# Side-chain replacements in a minibinder against a plasmid mobilization protein

This site on a bacterial plasmid mobilization protein posed the problem of covering a long, mostly helical surface of mixed chemistry. Aliphatic and aromatic side chains lay among glutamates and amides, so a binder had to bury the former without stranding the latter away from water or a polar partner.

Target sequence: MTENNRLAIRLNDKEMEKIAQSAATYGLTKSQYLKQVAQKSYLRKPLFDNATQQLIVRELAHQGNNLNQIAKYINANAANNIDMDRLNYNFEQIAKGYEKLWQQLQK

Starting binder, 86 residues: MKKEELLKSLEKEYKKLQKEADEKFEKNKKKFSKEQQLIYFFFREFAELIFKAAERAFSSSSLSSEDVQKIKNMLLKLFRRILFIF

In silico complex, binder last:
Amino acid sequence: MTENNRLAIRLNDKEMEKIAQSAATYGLTKSQYLKQVAQKSYLRKPLFDNATQQLIVRELAHQGNNLNQIAKYINANAANNIDMDRLNYNFEQIAKGYEKLWQQLQK
Amino acid sequence: MKKEELLKSLEKEYKKLQKEADEKFEKNKKKFSKEQQLIYFFFREFAELIFKAAERAFSSSSLSSEDVQKIKNMLLKLFRRILFIF
């Protein structure tokens, strides 16, 4: 393929660093990275809008925190009388958070 | 039942659920957006992380066999709800 054209752009240090890091992540030169992004993306619409993305991140973080709290409780009380109703409630909340997120993505 | 047997039972039942869920998801894949397919894989990975954490905890804990059995049953209920979310 003949590459007959040249494009030059001016970038500040922050923009250059981001492009360099992104290209390195994919094992590409900066030029290769930019050409591939331009071919595959056209200021591509995000997979989720901002509100949906924030919802996903928030719910997954919430369920991860619930899981951490369960682990801490079990570790602290393993030799004692574990409150199984409390534990079951916490597992139920994880399942409900998952189901809520899935239902919101159906719409 | 001994803790070691309960752990093996948990692993066996979890893997069975995972296989069944993946097969059912593949059959219904056309009904889901690409976003939903991606989120299903995140949910599947999260269930795997829970399972691995439970394996480590049961192996190293001072939990009684009775408590392990009860928590195992809660985990299997949770895994079913996560893996068959659709």
């Amino acid at each position: 393929m003949t590459e007959n054209n040249r494009l030059a752009i001016r970038l500040n240090d922050k923009e250059m660093e981001k492009i360099a890091q992104s290209a390195a992540t994919y094992g590409l030169t900066k030029s290769q990275y930019l050409k591939q992004v331009a071919q595959k993306s056209y200021l591509r619409k995000p997979l989720f809008d901002n509100a949906t993305q924030q919802l996903i991140v928030r719910e997954l973080a919430h369920q991860g925190n619930n899981l951490n709290q369960i682990a801490k409780y079990i570790n602290a009380n393993a030799a004692n009388n574990i409150d199984m109703d409390r534990l079951n409630y916490n597992f139920e909340q994880i399942a409900k958070g998952y189901e809520k997120l899935w239902q919101q993505l159906q719409k | 039942m001994k803790k070691e047997e309960l752990l093996k039972s948990l692993e066996k039942e979890y893997k069975k659920l995972q296989k069944e869920a993946d097969e059912k998801f593949e059959k219904n894949k056309k009904k889901f957006s690409k976003e939903q397919q991606l989120i299903y894989f995140f949910f599947r990975e999260f269930a795997e992380l829970i399972f691995k954490a439970a394996e480590r905890a049961f192996s190293s804990s001072s939990l009684s066999s009775e408590d392990v059995q009860k928590i195992k049953n809660m985990l299997l209920k949770l895994f079913r709800r996560i893996l068959f979310i659709f």

Every structure and outcome here was computed, not measured in an assay. The binder met the target mainly through its helices 2 and 3. Each step made several replacements in the template, the best design up to that point, so explanations for individual residues are inferences.

1. E35M+I39W+R81K made predicted binding much weaker than the starting template's. On helix 2, M35 kept target L47 and F48, but the bulky W39 lost F48. On helix 3, R81 had formed salt bridges with target E92 and E99, whereas lysine held only E92, perhaps lacking the reach of arginine's broad guanidinium group.

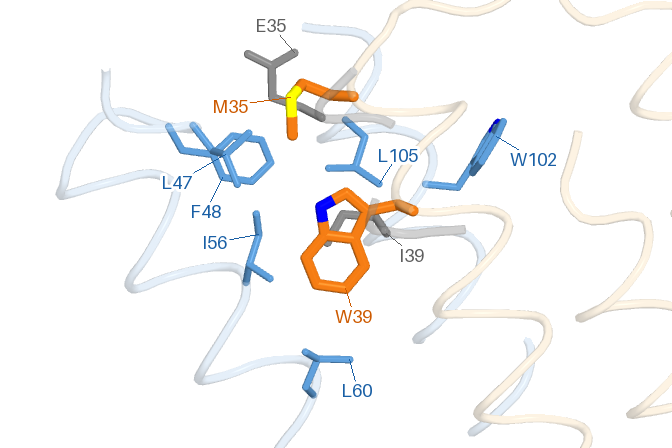
I39W and E35M are shown near target L47, F48, I56 and L105, with old side chains gray, new ones orange and target residues blue. Only one of the repeated predictions is pictured each time, with dashes for its possible hydrogen bonds; only those that persist from model to model count as bonds in the text.

2. F43Y+L78I+R81G+I85V had a strongly negative predicted effect, and the binder could not be placed reliably. In the template, L78 had rested against target F91, I94 and A95. Changing its branching while putting glycine at nearby position 81 may have disturbed helix 3, besides removing the arginine's charge.

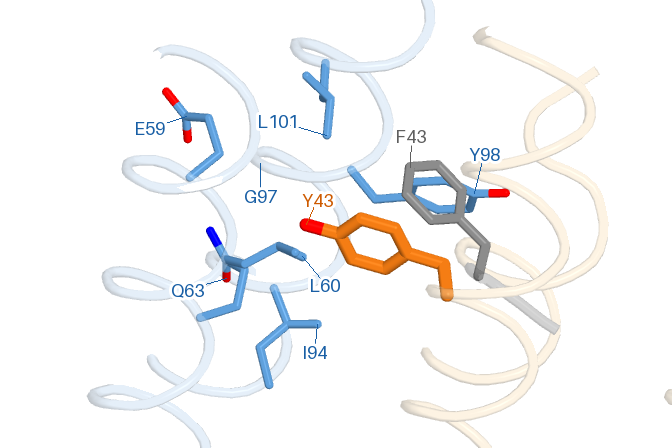
F43Y is shown among target L60, Y98 and L101.

3. E35F+F46L+I82Y was predicted to bind far more weakly, with no trustworthy arrangement of the complex. Binder F46 and I82 had both touched target Y98, from different helices. Shrinking one and enlarging the other plausibly spoiled the fit around that ring.

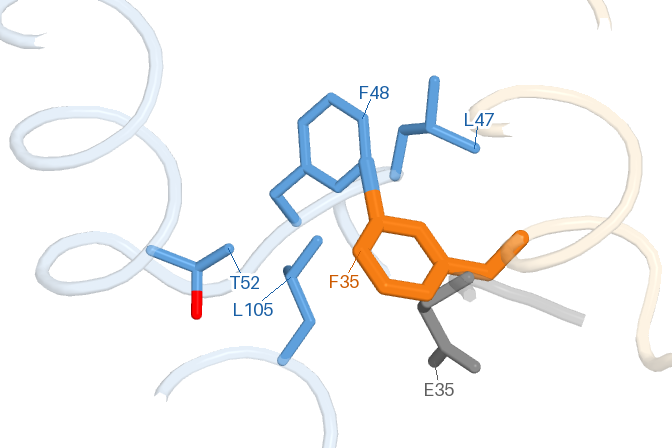
E35F is shown beside target L47, F48, T52 and L105.

4. E35K+F42Q+I85L left predicted binding about the same, and the template stayed. Binder K35 exchanged target L47 for a hydrogen bond to T52, and Q42 only grazed target F48. Near the binder's C terminus, L85 kept target E99 and W102 but released Y98. Gains and losses may have cancelled.

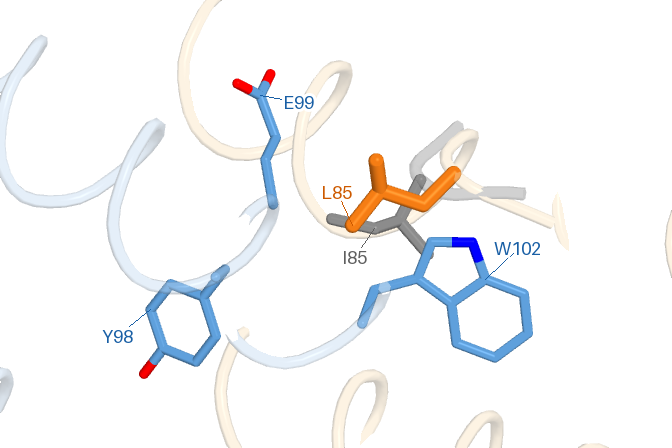
I85L is shown with target Y98, E99 and W102.

5. With F32S+Q36M+F46L, predicted binding was weaker. Serine in the loop before helix 2 gave up the phenylalanine's contact with target W102. Binder M36 kept W102 but lost target L105 and Q106, and L46 no longer reached target L67. Thinner packing in several places was the likely cost.

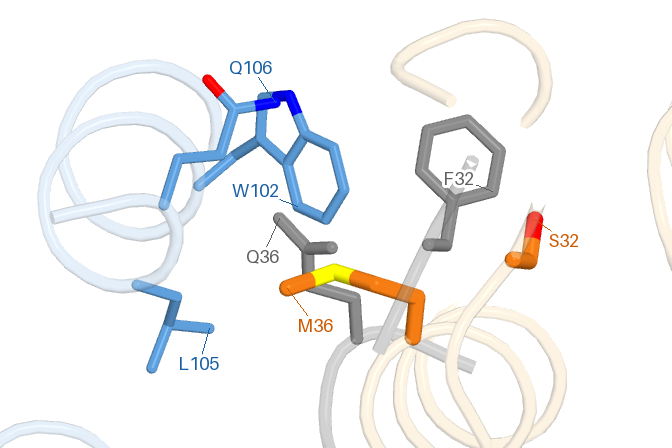
Q36M and F32S are shown near target W102, L105 and Q106.

6. The predicted effect of Q36E+A47V+I71M was negative. On helix 3, M71 added target I74 and I82 to its partners, while on helix 2, E36 hydrogen-bonded to target Q106 and V47 made no lasting contact. These gains were perhaps outweighed by losses: binder positions 36, 43 and 46 let go of target L105, W102 and L67, respectively.

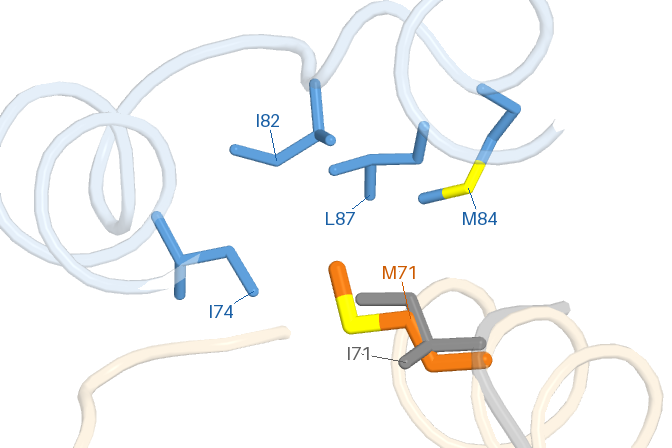
I71M is shown among target I74, I82, M84 and L87.

7. I39F+F43Y+L78N+R81S weakened predicted binding. Binder F39 spread onto target L101 and W102, just as Y43 withdrew from them. On helix 3, N78 traded packing against target I94 and A95 for a hydrogen bond to N88, and S81 formed neither salt bridge. The new polar contact was probably poor compensation.

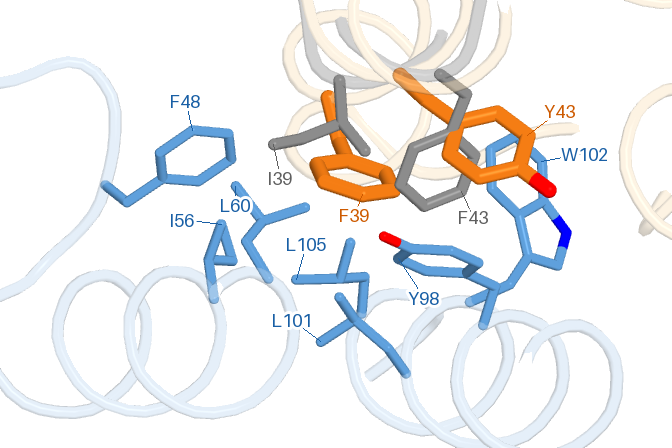
I39F and F43Y are shown with target F48, I56, Y98, L101 and W102.

8. For E35L+Q36W+M74Q+R81H, predicted binding was much weaker, and no dependable pose emerged. On helix 3, M74 had nestled among target M84, L87, N88 and F91. Glutamine would be expected to suit that largely nonpolar patch less well, and a short, mostly neutral histidine could hardly replace arginine between the glutamates.

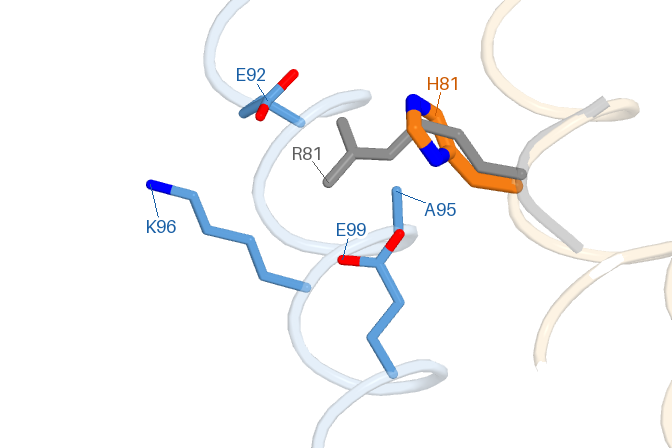
R81H, laid onto the earlier design's pose, is shown near target E92, A95, K96 and E99.

9. E35K+F46V+I85Y was predicted to bind more weakly. Both K35 and Y85 of the binder found hydrogen bonds to the target backbone, the former at L105 and K107, the latter at A95. However, the small V46 lost target L67, and binder F32 and Q36 shed contacts near the target's C terminus, which may have mattered more.

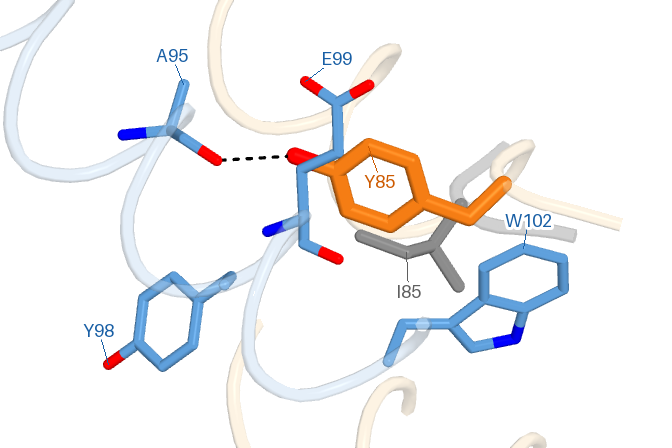
I85Y is shown beside target A95, Y98, E99 and W102.

10. E35I+S62K+I85L gave a strongly negative predicted effect. Binder I35 lost target L47 and F48, loop residue K62 merely brushed target A78, and L85 kept its position's partners while adding a backbone hydrogen bond to target W102. Since I85L had been tolerated in step 4, the other replacements seemed likelier causes.

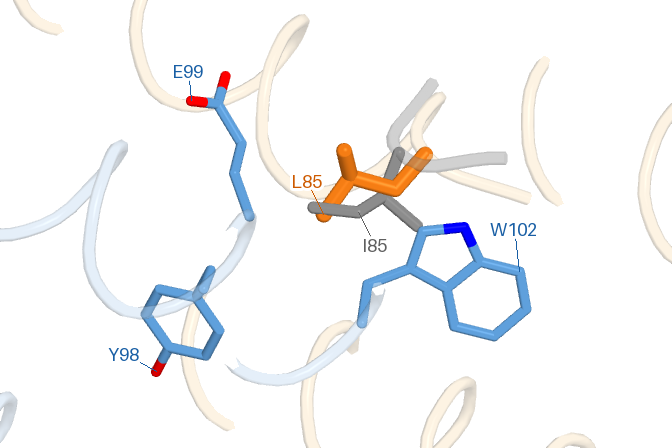
I85L is shown against target Y98, E99 and W102.

11. L38E+S62P+K70E made little difference to predicted binding and was not kept. Binder E38 and E70 still touched target L47 and M84, respectively, and P62 settled against target A78 from the loop between helices 2 and 3. Tolerance of the new negative charges suggested that positions 38 and 70 remained partly exposed to water.

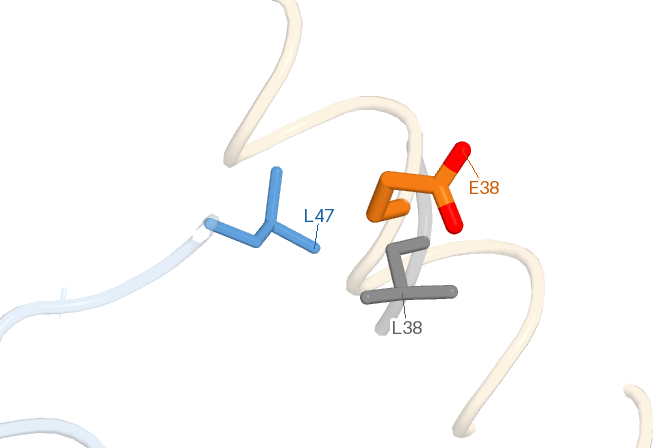
L38E is shown next to target L47.

12. Predicted binding was far weaker for E35D+F43Y+M74E+I82K, whose placement on the target was too uncertain to interpret. Binder M74 and I82 had lain against target F91 and Y98, respectively. Charging both of these helix 3 positions probably made that face costly to bury.

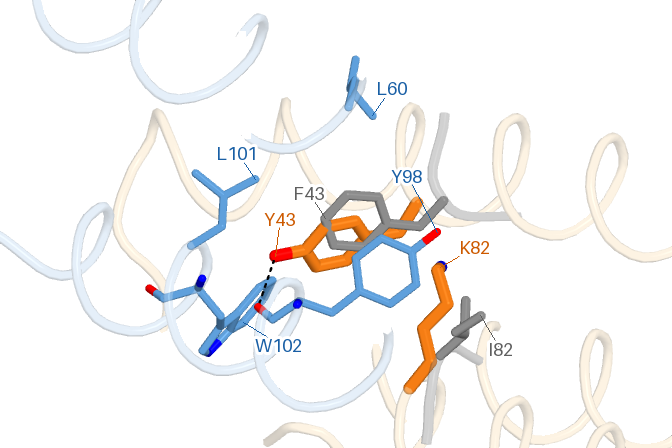
F43Y and I82K are shown with target L60, Y98, L101 and W102.

13. E35R+L75D+I85V was predicted to bind much more weakly. The contacts changed too little to explain this: binder R35 kept target L47 and F48, D75 still met target F91, and V85 lost only target Y98. A carboxylate replacing leucine against an aromatic ring may nevertheless have paid heavily for shedding water.

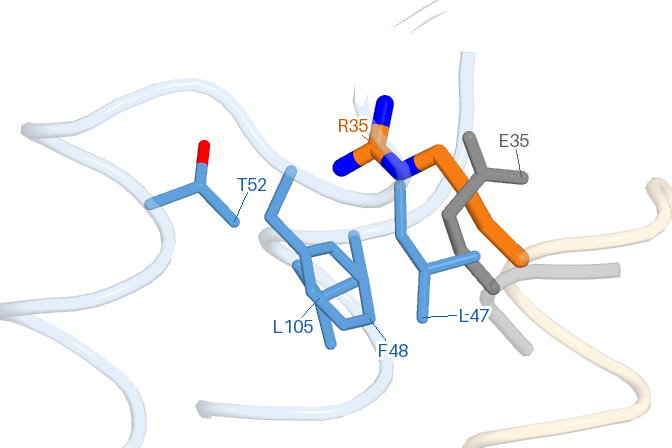
E35R is shown near target L47, F48, T52 and L105.

14. I39L+F43Y+F51Y was roughly neutral for predicted binding, so the template stood. Along helix 2, L39 moved from target F48 and I56 to L101 and W102, Y43 kept its packing and hydrogen-bonded to the backbone of target Y98, and Y51 had no persistent partner. F43Y alone therefore seemed unlikely to explain steps 2, 7 and 12.

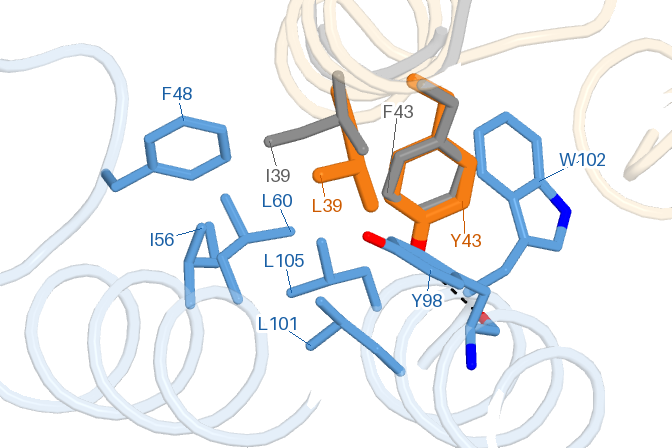
I39L and F43Y are shown among target F48, I56, Y98, L101 and W102.

15. F46Q+S61A+S62P made predicted binding stronger and became the template. Binder Q46 exchanged target L67 for L60 and hydrogen-bonded to Y98 while still packing against it, something the earlier leucine and valine side chains could not do. In the loop, A61 skimmed target I74, N75 and A78, and P62 rested on A78. S62P had appeared in the neutral step 11, hinting that Q46 or A61 supplied the difference.

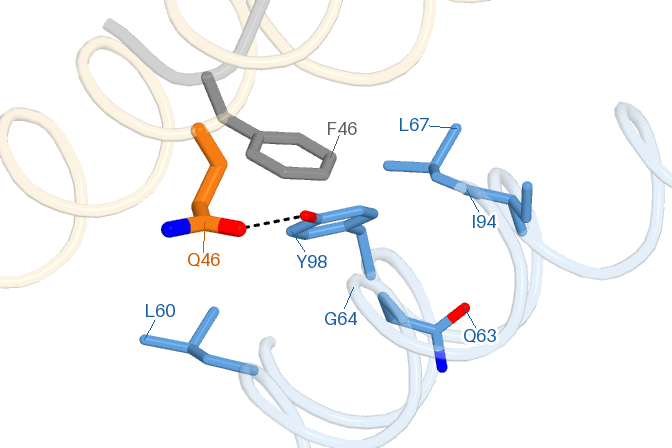
F46Q is shown with target L60, L67 and Y98.

16. E35Q+F42D+M74I+L78V had a strongly negative predicted effect relative to the new template, and the binder shifted. Binder D42 lost target I56, while on helix 3, I74 lost target M84 and L87, and V78 lost target I94 and A95. These beta-branched side chains, although hydrophobic, apparently lacked the reach of methionine and leucine.

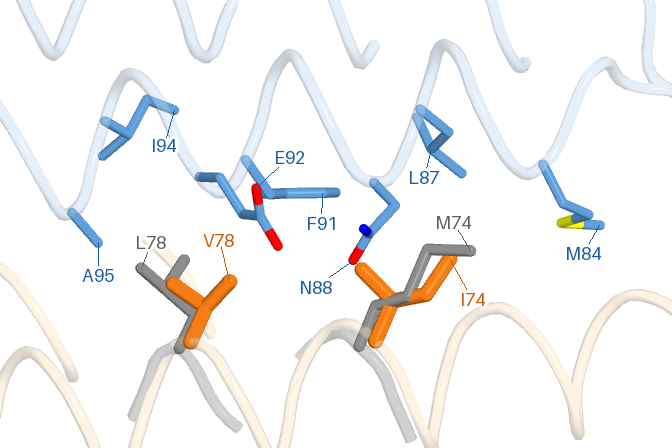
M74I and L78V are shown facing target M84, L87, F91, I94 and A95.

17. E35Q+L38H+Y40W+A54M was predicted to bind more tightly, and all four helix 2 replacements were carried forward. Binder Q35 added a hydrogen bond to the backbone of target L47, H38 kept L47, and W40 lightly touched target W102. Where alanine had made no stable contact, M54 reached target L67, I70 and F91, plausibly filling unused hydrophobic space.

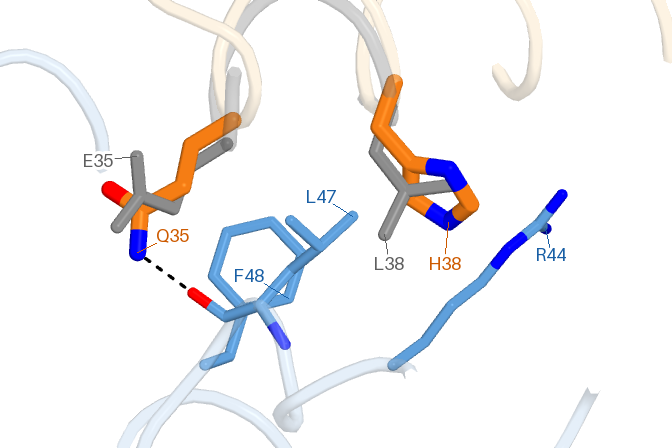
E35Q and L38H are shown beside target R44, L47 and F48.

18. The predicted effect of Q36L+I39L+A57T was positive, and the set was kept. Binder L36 gave up a hydrogen bond to target Q106 but packed across W102, L105 and Q106. Binder L39 exchanged target F48 for I56 and L101, and farther along helix 2, T57 met target A71 and I74. Broader nonpolar coverage probably repaid the lost bond.

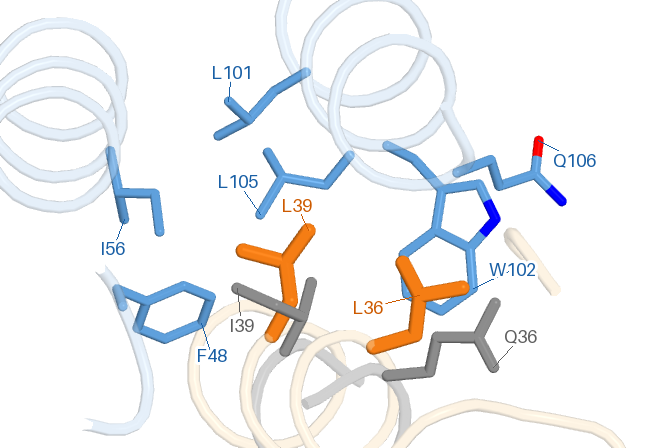
I39L and Q36L are shown with target I56, L101, W102, L105 and Q106.

The best design came from step 18 and was predicted to bind far more tightly than the start. It carried E35Q+Q36L+L38H+I39L+Y40W+F46Q+A54M+A57T+S61A+S62P, and its interface was modelled with confidence.

Final sequence: MKKEELLKSLEKEYKKLQKEADEKFEKNKKKFSKQLQHLWFFFREQAELIFKAMERTFSSAPLSSEDVQKIKNMLLKLFRRILFIF

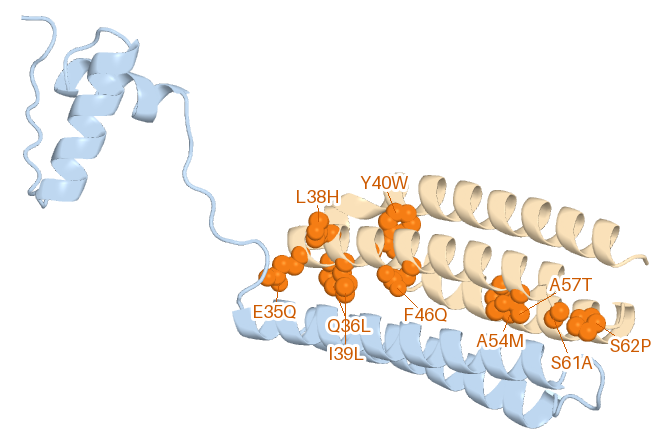
The whole final complex is shown with the target pale blue, the binder pale orange and side chains that differ from the start as orange spheres.

Along binder helix 2, the predictions favored extended hydrophobic cover: leucines at 36 and 39 and aromatic rings at 40 and 43 around target W102 and its neighbors, with I50 and M54 against target L67. Glutamine suited positions with a polar partner, 35 at the backbone of target L47 and 46 at target Y98. Compact binder residues T57, A61 and P62 fitted the target stretch from A71 to A78. The replacements arrived in groups, so none earned sole credit.

On helix 3, the predictions favored the original side chains: hydrophobic M74, L75 and L78 around target F91, I82 against target Y98, and R81 spanning target E92 and E99. Every set that altered one of these had weaker predicted binding. The changes to avoid appeared to be charged or polar groups on that hydrophobic face, beta-branched residues at binder positions 74 and 78, smaller aliphatic residues at 46, and loss of the arginine at 81.